The target was a bacterial DUF86 domain-containing protein. The site on it was a mostly helical surface, rich in acidic side chains, and the binder was an antibody Fv.

Target sequence: MVDRNIILSKMAAVQKHVRRVKTKRDIQEHEFLQDLDRQESILFNLQMAIQNCIDLAAHVVSEKDLGLPGSTNEIFYLLEDQGYIHQDLTERMVKATGFRNLLVHEYGEIDLKVVFKVSHEDVEDLEEFARVLGDLFG

Starting design: VH: QVQLVQSGAEVKKPGASVKVSCKASGYTFTDYRIHWVRQAPGQGLEWMGYIYSRDGYIKYNEKFKGKATMTSDTSASTAYMELSSLRSDDTAVYYCARPAEASQSLLYWGQGTTVTVSS VL: DIVMTQSPSTLSASVGDRVTITCKASQSVSNLLAWYQQKPGKAPKLLISDASTLQSGVPSRFSGSGSGTEFTLTISSLQPDDFATYFCQQVYYWPWTFGQGTKLEIK

The predicted pose of the binder on its target:
């Protein structure tokens, strides 16, 4: 049985972290590249937003008994196979998970221009994912 | 312009294998799945599966598991489908296709590759 | 698998006619239904996505309607270029499945 309290808690966490990214992304790229505190805030909140999306998805996969994923990405394909999300949202979440893996494994070598781009172009996908699952199970 | 260009027609004997290629251009290859669809002579269309080159994930239509093997080469922006242990009923036109940007529907199609298996 | 059944299998019509092709799903596919046109020796061409959304560059005489289990493709005034085979496809459940096709012939 999907726990609605867990769903709502993970949605709220995604929204909180995305809101922090949105607050911090509203500057020029050249200013972002020289502002260490802003860089670290955006990196932390992107990572947390993505992780809460992964945790939300994993909860649904487990409680609906959709299978045992062999990778983080497979969690999203299992949701798609049940019709809970459409293929384009799966693709965006696979991209987000790939970015999170870069944040975890390659800190200190991260291309900050890519971080700035992701903070402006892709962060709304995390909210959409949380909303779609919240509408289904919340 | 998005374009999918497939390898040329093949004539094979029963028991052989064939590998069809689908070279993509005009978009970022890792952004979209490549689907494979077959059409036997005088018949309708059958969805065979897809490959997503970003992470290598493959979904097969169960009907074609063991018959078809899908792969991709991201550096060449090319998808492949290999058909093994060919039989006469594998004779068909094989298409690759890419979804539209805003829907799951297949908007861009390769020209098709005719595979003929004479028995 | 979801079975998609088109009717009619063959349709004879004249230029200027209003033509209707139907597609019935064995279970609900919501609005996740596409229509394709195919001419001999050519790949299918996407006409309509999501039951009713006309693809860019497709003439406005084509329209689609329906949801759930029943869908309709309509050509409001048939043109010579419209003689082809038409397929519906559901994109709701795996495996994706096509209708058997409707051949539209000149009378």
């Amino acid at each position: 049985m999907v726990d609605r309290n867990i769903i709502l808690s993970k949605m709220a966490a995604v929204q909180k972290h995305v809101r922090r990214v949105k607050t911090k992304r509203d500057i020029q790229e050249h200013e972002f590249l020289q502002d260490l505190d802003r860089q670290e805030s955006i990196l932390f909140n992107l990572q947390m937003a993505i992780q809460n999306c992964i945790d939300l998805a994993a909860h649904v996969v487990s409680e609906k008994d959709l299978g045992l994923p062999g990778s983080t990405n497979e969690i999203f394909y299992l949701l798609e196979d049940q019709g809970y999300i459409h293929q384009d949202l799966t693709e965006r979440m696979v991209k987000a998970t790939g970015f999170r893996n870069l944040l975890v494994h390659e800190y200190g070598e991260i291309d900050l221009k890519v971080v700035f781009k992701v903070s402006h172009e892709d962060v709304e996908d995390l909210e959409e994912f949380a909303r779609v699952l919240g509408d289904l199970f919340g | 312009q998005v374009q999918l260009v497939q390898s040329g027609a093949e004539v094979k004997k029963p028991g052989a294998s064939v590998k069809v290629s689908c070279k993509a251009s005009g978009y970022t290859f890792t952004d979209y799945r490549i689907h494979w669809v077959r059409q036997a002579p005088g018949q309708g269309l059958e969805w065979m599966g897809y490959i997503y080159s970003r992470d290598g994930y493959i979904k097969y239509n169960e009907k074609f598991k063991g018959k078809a093997t899908m792969t991709s080469d991201t550096s060449a922006s090319t998808a492949y489908m290999e058909l093994s242990s060919l039989r006469s009923d594998d004779t068909a036109v094989y298409y690759c296709a890419r979804p539209a940007e805003a829907s799951q529907s297949l908007l861009y199609w390769g020209q098709g590759t005719t595979v003929t298996v004479s028995s | 698998d979801i079975v998609m059944t088109q009717s009619p299998s063959t349709l004879s019509a004249s230029v200027g006619d209003r033509v209707t092709i139907t597609c019935k799903a064995s279970q609900s596919v919501s609005n996740l239904l596409a229509w394709y046109q195919q001419k001999p020796g050519k790949a299918p061409k996407l006409l309509i996505s999501d039951a009713s959304t006309l693809q860019s560059g497709v003439p406005s005489r084509f329209s689609g309607s329906g949801s759930g289990t029943e869908f309709t493709l309509t050509i409001s005034s048939l043109q010579p270029d419209d003689f082809a085979t038409y397929f519906c496809q559901q994109v709701y459940y795996w495996p994706w499945t096509f209708g058997q096709g409707t051949k539209l012939e000149i009378k």

All structures and effects on binding described here were computed, not measured. Numbering is sequential along each chain. Binder residues carry a VH or VL label, and unlabelled residues belong to the target.

In the starting model, VH Arg33 formed salt bridges with Glu80 and Glu91, and VH Lys59 paired with Asp81. CDR-H2 lay against Tyr77, Val94 and Lys95, while VH Gln104 hydrogen-bonded to the backbone of Gln87 and VL Trp94 to Asp81. Each mutant was made from the best design so far, called the template, and compared with it.

VL Tyr92Phe removed the hydroxyl from a CDR-L3 residue that made no consistent contact with the target. With this mutation, the binder was predicted to hold the target more firmly, and the mutant became the template. The phenylalanine made no consistent contact either, so the contacts did not explain the gain.

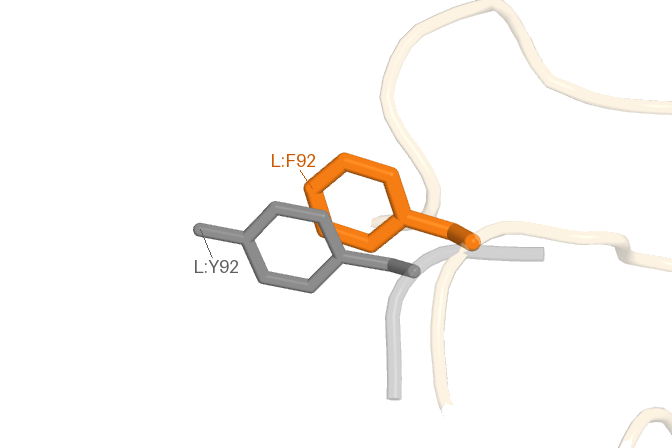
VL Tyr92Phe is shown with the old side chain gray and the new one orange; target residues, blue in close-ups, are too distant to appear here. Here and below, any dashes link polar atoms that lie close in one sampled model; a bond that most other predictions lack is treated as absent in the text.

VH Asp55Thr was paired with VL Trp96Leu. The aspartate had hydrogen-bonded to Asn73 and Tyr77 and rested against Tyr77 and Val94, whereas the tryptophan only grazed Gln87. Once both were introduced, the modelled interaction weakened sharply, and the template was kept. The binder could not be placed reliably. A branched threonine may have fitted poorly, or the tryptophan may have supported the neighbouring loops.

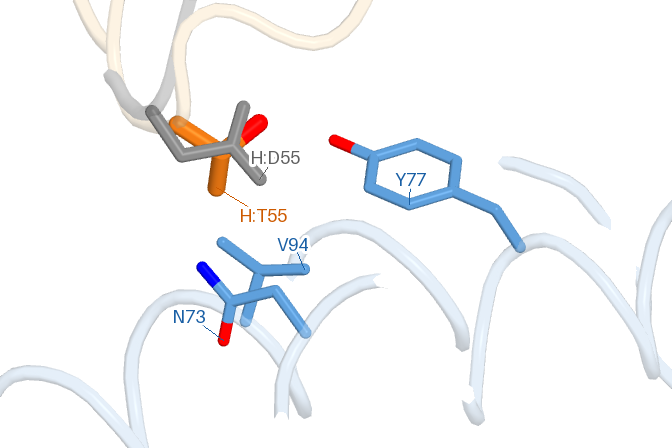
VH Asp55Thr is overlaid on the template's pose beside Asn73, Tyr77 and Val94.

VH Tyr57Met replaced a CDR-H2 ring that lay against Tyr77. Next to the template, this mutant was predicted to bind far worse, and it was dropped. No dependable binding orientation emerged, suggesting that a flexible methionine could not stand in for a flat, rigid ring there.

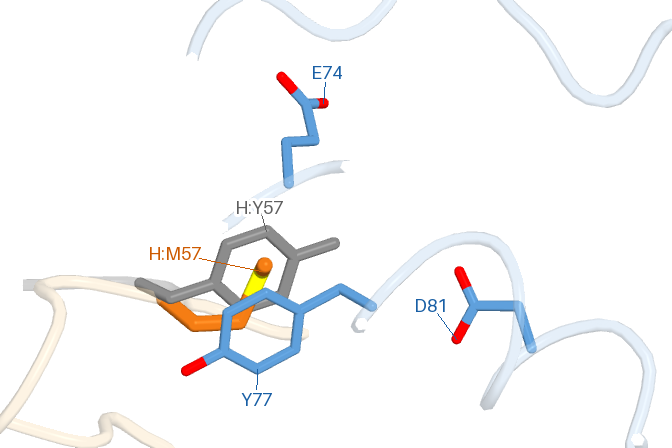
VH Tyr57Met is overlaid on the template's pose near Glu74, Tyr77 and Asp81.

VL Tyr93Lys and VL Trp94Tyr changed neighbours in CDR-L3. The old tyrosine had no lasting target contact, and in this template the tryptophan leaned on Gln87. When the pair was introduced, predicted binding improved, and both were carried forward. VL Lys93 made no lasting contact, but VL Tyr94 packed against Glu80 and hydrogen-bonded to it. VH Gln104 also met Gln87 through a backbone hydrogen bond again and touched His86. A hydroxyl that could reach the carboxylate plausibly helped, although neither mutation was tested alone.

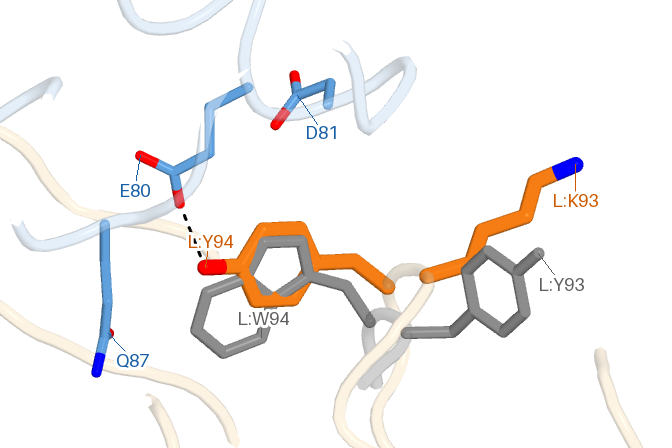
VL Trp94Tyr and VL Tyr93Lys are shown with Glu80, Asp81 and Gln87.

VH Tyr52Arg and VL Leu32Ser replaced a ring resting on Glu91 and a CDR-L1 leucine that brushed His86. The computed verdict on binding was strongly unfavorable, and neither was kept. Arginine might seem a natural partner for glutamate, but the model found no trustworthy arrangement of the complex. The ring's shape may have mattered more than charge, though the lost leucine could also have contributed.

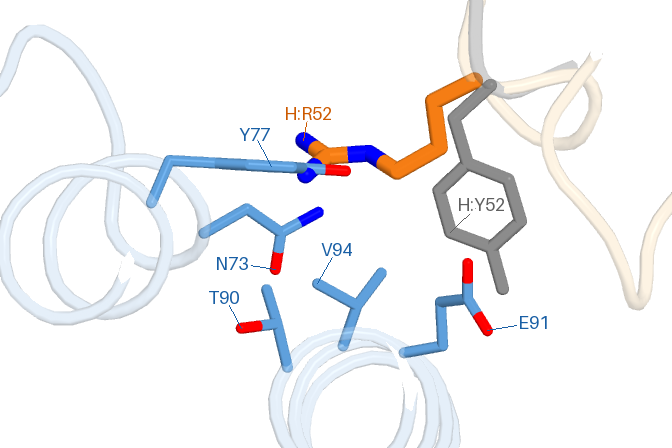
VH Tyr52Arg is overlaid on the template's pose among Asn73, Tyr77, Thr90, Glu91 and Val94.

VH Tyr52Ile exchanged the same ring on Glu91 for a branched aliphatic side chain. With it, the binder was predicted to hold the target less firmly, so the tyrosine stayed. Isoleucine lay against Tyr77 instead. VH Arg54 gained bonds to Tyr77 and Glu91, and VH Tyr57 to Asp81, but VH Lys59 lost its salt bridge and VH Asp55 left Val94. The ring therefore seemed to help seat the whole loop.

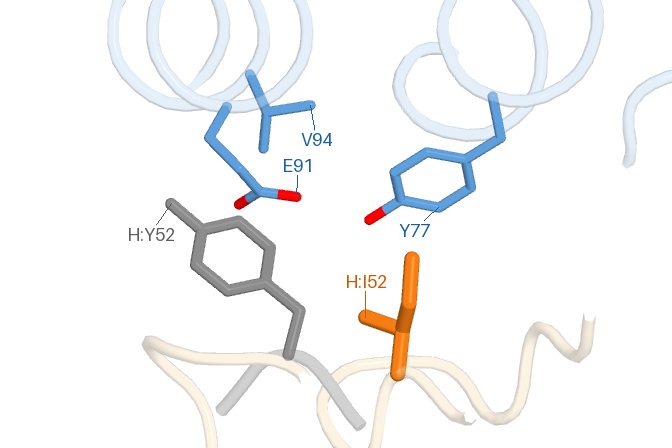
VH Tyr52Ile is shown with Tyr77, Glu91 and Val94.

VH Lys59Arg came with VL Trp96Thr. The lysine had paired with Asp81, and the tryptophan now packed against Gln87. Once these were introduced, the predicted interaction weakened greatly, and the template stood. Arginine preserved the salt bridge, but threonine had no stable target contact. VH Gln104 lost its hydrogen bond to Gln87 and its contact with His86, while VH Tyr57 reached Glu74 and the VH Ser103 backbone bonded to Gln87. Removing the bulky tryptophan may have unsettled CDR-H3, but a cost from arginine could not be excluded.

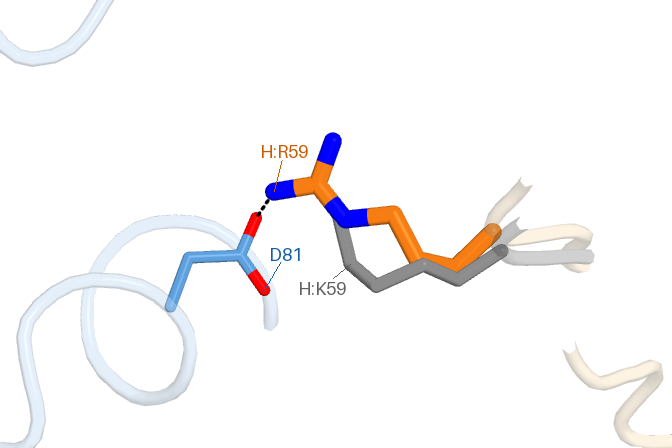
VH Lys59Arg is shown with Asp81.

VH Arg54Met removed a positive charge from a side chain lying against the similarly charged Lys95. Next to the template, the mutant was predicted to bind about equally well, and it was not adopted. Methionine kept the packing, and VH Asp31 gained a salt bridge to Lys95. Relieving the charge repulsion was apparently not enough by itself.

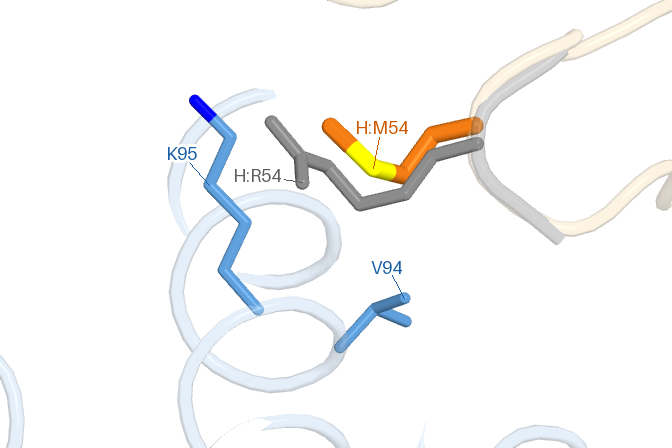
VH Arg54Met is shown with Val94 and Lys95.

VH Arg54Tyr changed that same neighbour of Lys95, while VH Pro99Asn replaced a CDR-H3 proline touching Gln87. When they entered the template, computed binding improved, and both were retained. The tyrosine covered Val94 as well as Lys95, and the asparagine hydrogen-bonded to Gln87. VL Phe92 settled against Gly83 and His86, and VH Lys59 against Asp81, although VH Asp55 let go of Asn73 and Val94, and VH Gln104 of His86. Broader nonpolar packing, the new hydrogen bond or both could have accounted for the gain.

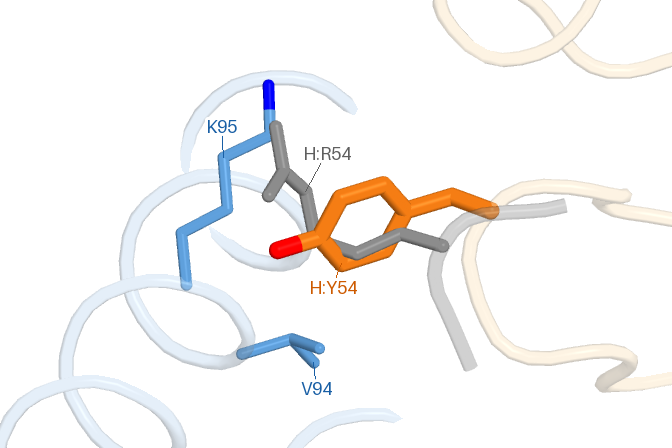
VH Arg54Tyr is shown with Val94 and Lys95.

VH Tyr52Asp and VL Tyr94Asp replaced the ring on Glu91 and the ring that now engaged both Glu80 and Asp81. For this pair, the predicted verdict was heavily unfavorable, and the mutant was set aside. Its position on the target was uncertain. The aspartates probably sacrificed packing while bringing negative charge to an already acidic surface.

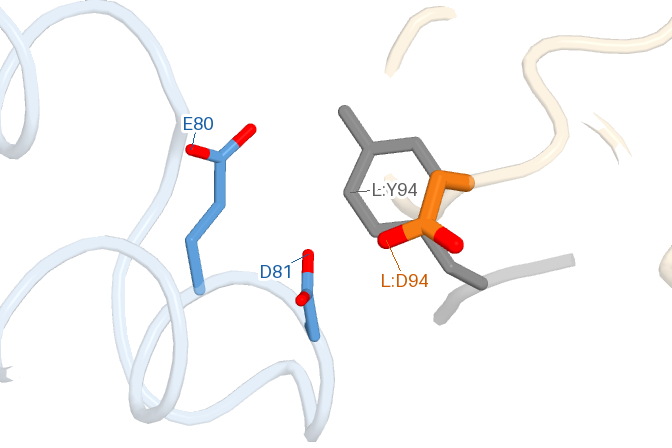
VL Tyr94Asp is shown with Glu80 and Asp81.

VH Asp55Thr was combined with VL Phe92Ser. The aspartate had both touched and hydrogen-bonded to Tyr77, and the phenylalanine had covered Gly83 and His86. With these mutations, the modelled binder held the target far less firmly, and neither was kept. Threonine retained the hydrogen bond without the packing, and serine scarcely reached the target. VL Trp96 gained contact with Gln87, but VH Asn99 lost its bond there, VL Lys93 left Gln82, and VL Tyr94 lost a backbone hydrogen bond with Asp81. Reduced packing in both loops may have loosened their neighbours.

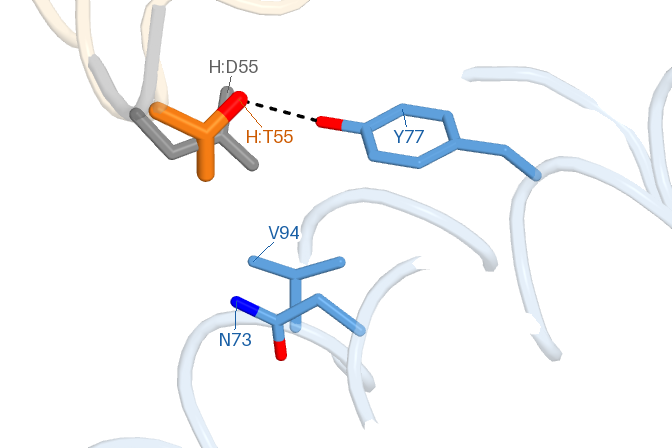
VH Asp55Thr is shown with Asn73, Tyr77 and Val94.

VH Tyr52Lys and VL Lys93His altered residues resting on Glu91 and Gln82, respectively. Once they were introduced, the computed interaction weakened markedly, leaving the template unchanged. No reliable pose was found. As with arginine, a positive charge seemed a poor substitute for VH Tyr52, though the histidine's share was unknown.

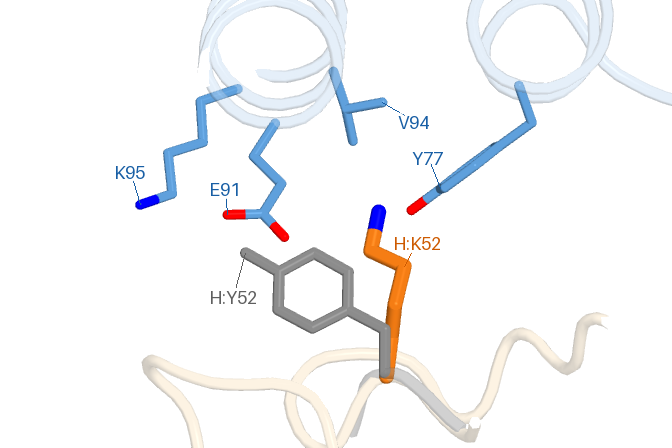
VH Tyr52Lys is overlaid on the template's pose near Tyr77, Glu91, Val94 and Lys95.

VH Gln104Ser and VL Phe92Ser shortened the glutamine bonded to the Gln87 backbone and removed the ring over Gly83 and His86. Compared with the template, this mutant was predicted to bind worse, and it was discarded. VH Ser104 only skimmed Gln87, and VL Ser92 made no persistent contact. CDR-L3 again lost its Gln82 contact and its backbone bond with Asp81. The serines were probably too short, and new bonds from VH Asp31 to Lys95 and VH Asp55 to Asn73 did not appear to compensate.

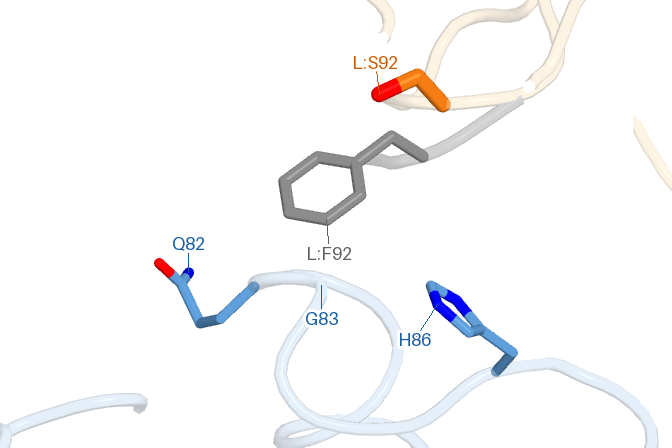
VL Phe92Ser is shown with Gln82, Gly83 and His86.

VH Tyr57Ile and VH Gln104Thr replaced the ring spanning Glu74 and Tyr77 and the glutamine bonded to Gln87. When both were introduced, predicted binding declined steeply, and the template was kept. Isoleucine touched only Tyr77, and threonine met Gln87 without a hydrogen bond. VL Phe92 also left Gly83, and VL Tyr94 lost its backbone bond. Both branched replacements likely lacked the reach of the originals.

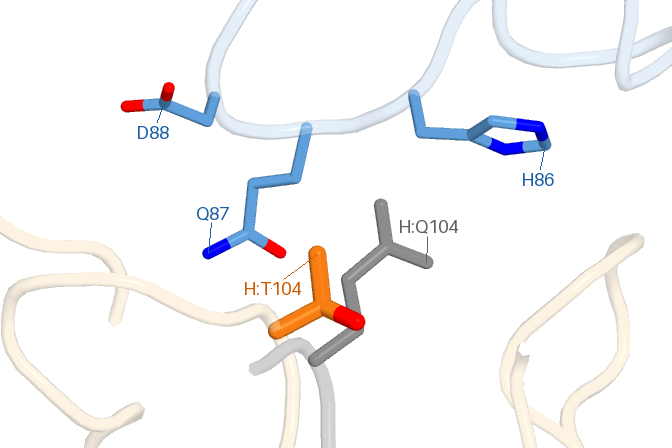
VH Gln104Thr is shown with His86, Gln87 and Asp88.

The best design overall carried VH Arg54Tyr, VH Pro99Asn, VL Tyr92Phe, VL Tyr93Lys and VL Trp94Tyr. It was predicted to bind far better than the start, with a confidently modelled interface.

Final design: VH: QVQLVQSGAEVKKPGASVKVSCKASGYTFTDYRIHWVRQAPGQGLEWMGYIYSYDGYIKYNEKFKGKATMTSDTSASTAYMELSSLRSDDTAVYYCARNAEASQSLLYWGQGTTVTVSS VL: DIVMTQSPSTLSASVGDRVTITCKASQSVSNLLAWYQQKPGKAPKLLISDASTLQSGVPSRFSGSGSGTEFTLTISSLQPDDFATYFCQQVFKYPWTFGQGTKLEIK

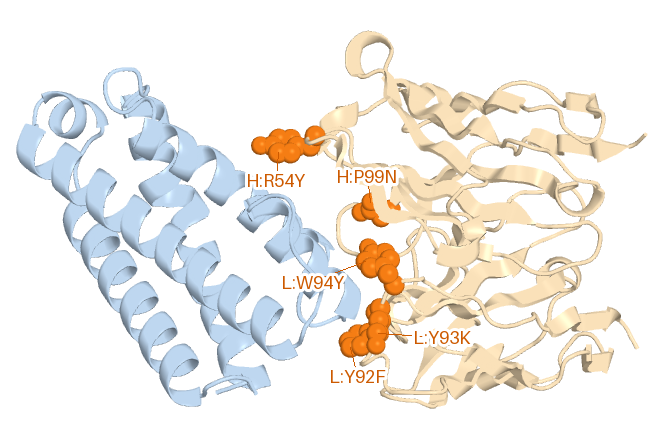
The final complex is shown with the target pale blue, the binder pale orange and the side chains that differ from the start as orange spheres.

Taken together, the predictions favored a binder that met this acidic surface with aromatic rings and well-placed polar groups. VH Arg33 and VH Lys59 supplied the salt bridges to Glu80, Glu91 and Asp81. Tyrosine was preferred at VH 52, against Glu91, and at VH 57, against Glu74 and Tyr77, while phenylalanine was preferred at VL 92, near Gly83 and His86. Single mutations supported each of those ring choices.

On the less direct evidence of paired mutations, the predictions favored tyrosine at VH 54 over Val94 and Lys95, tyrosine at VL 94 bonded to Glu80, lysine at VL 93, and aspartate at VH 55 beside Tyr77. They also favored amides at VH 99 and VH 104 to hold Gln87, and keeping VL Trp96. The changes to avoid were shortening these side chains and trading the favored rings for aliphatic or charged residues, even where an opposite charge lay nearby on the target.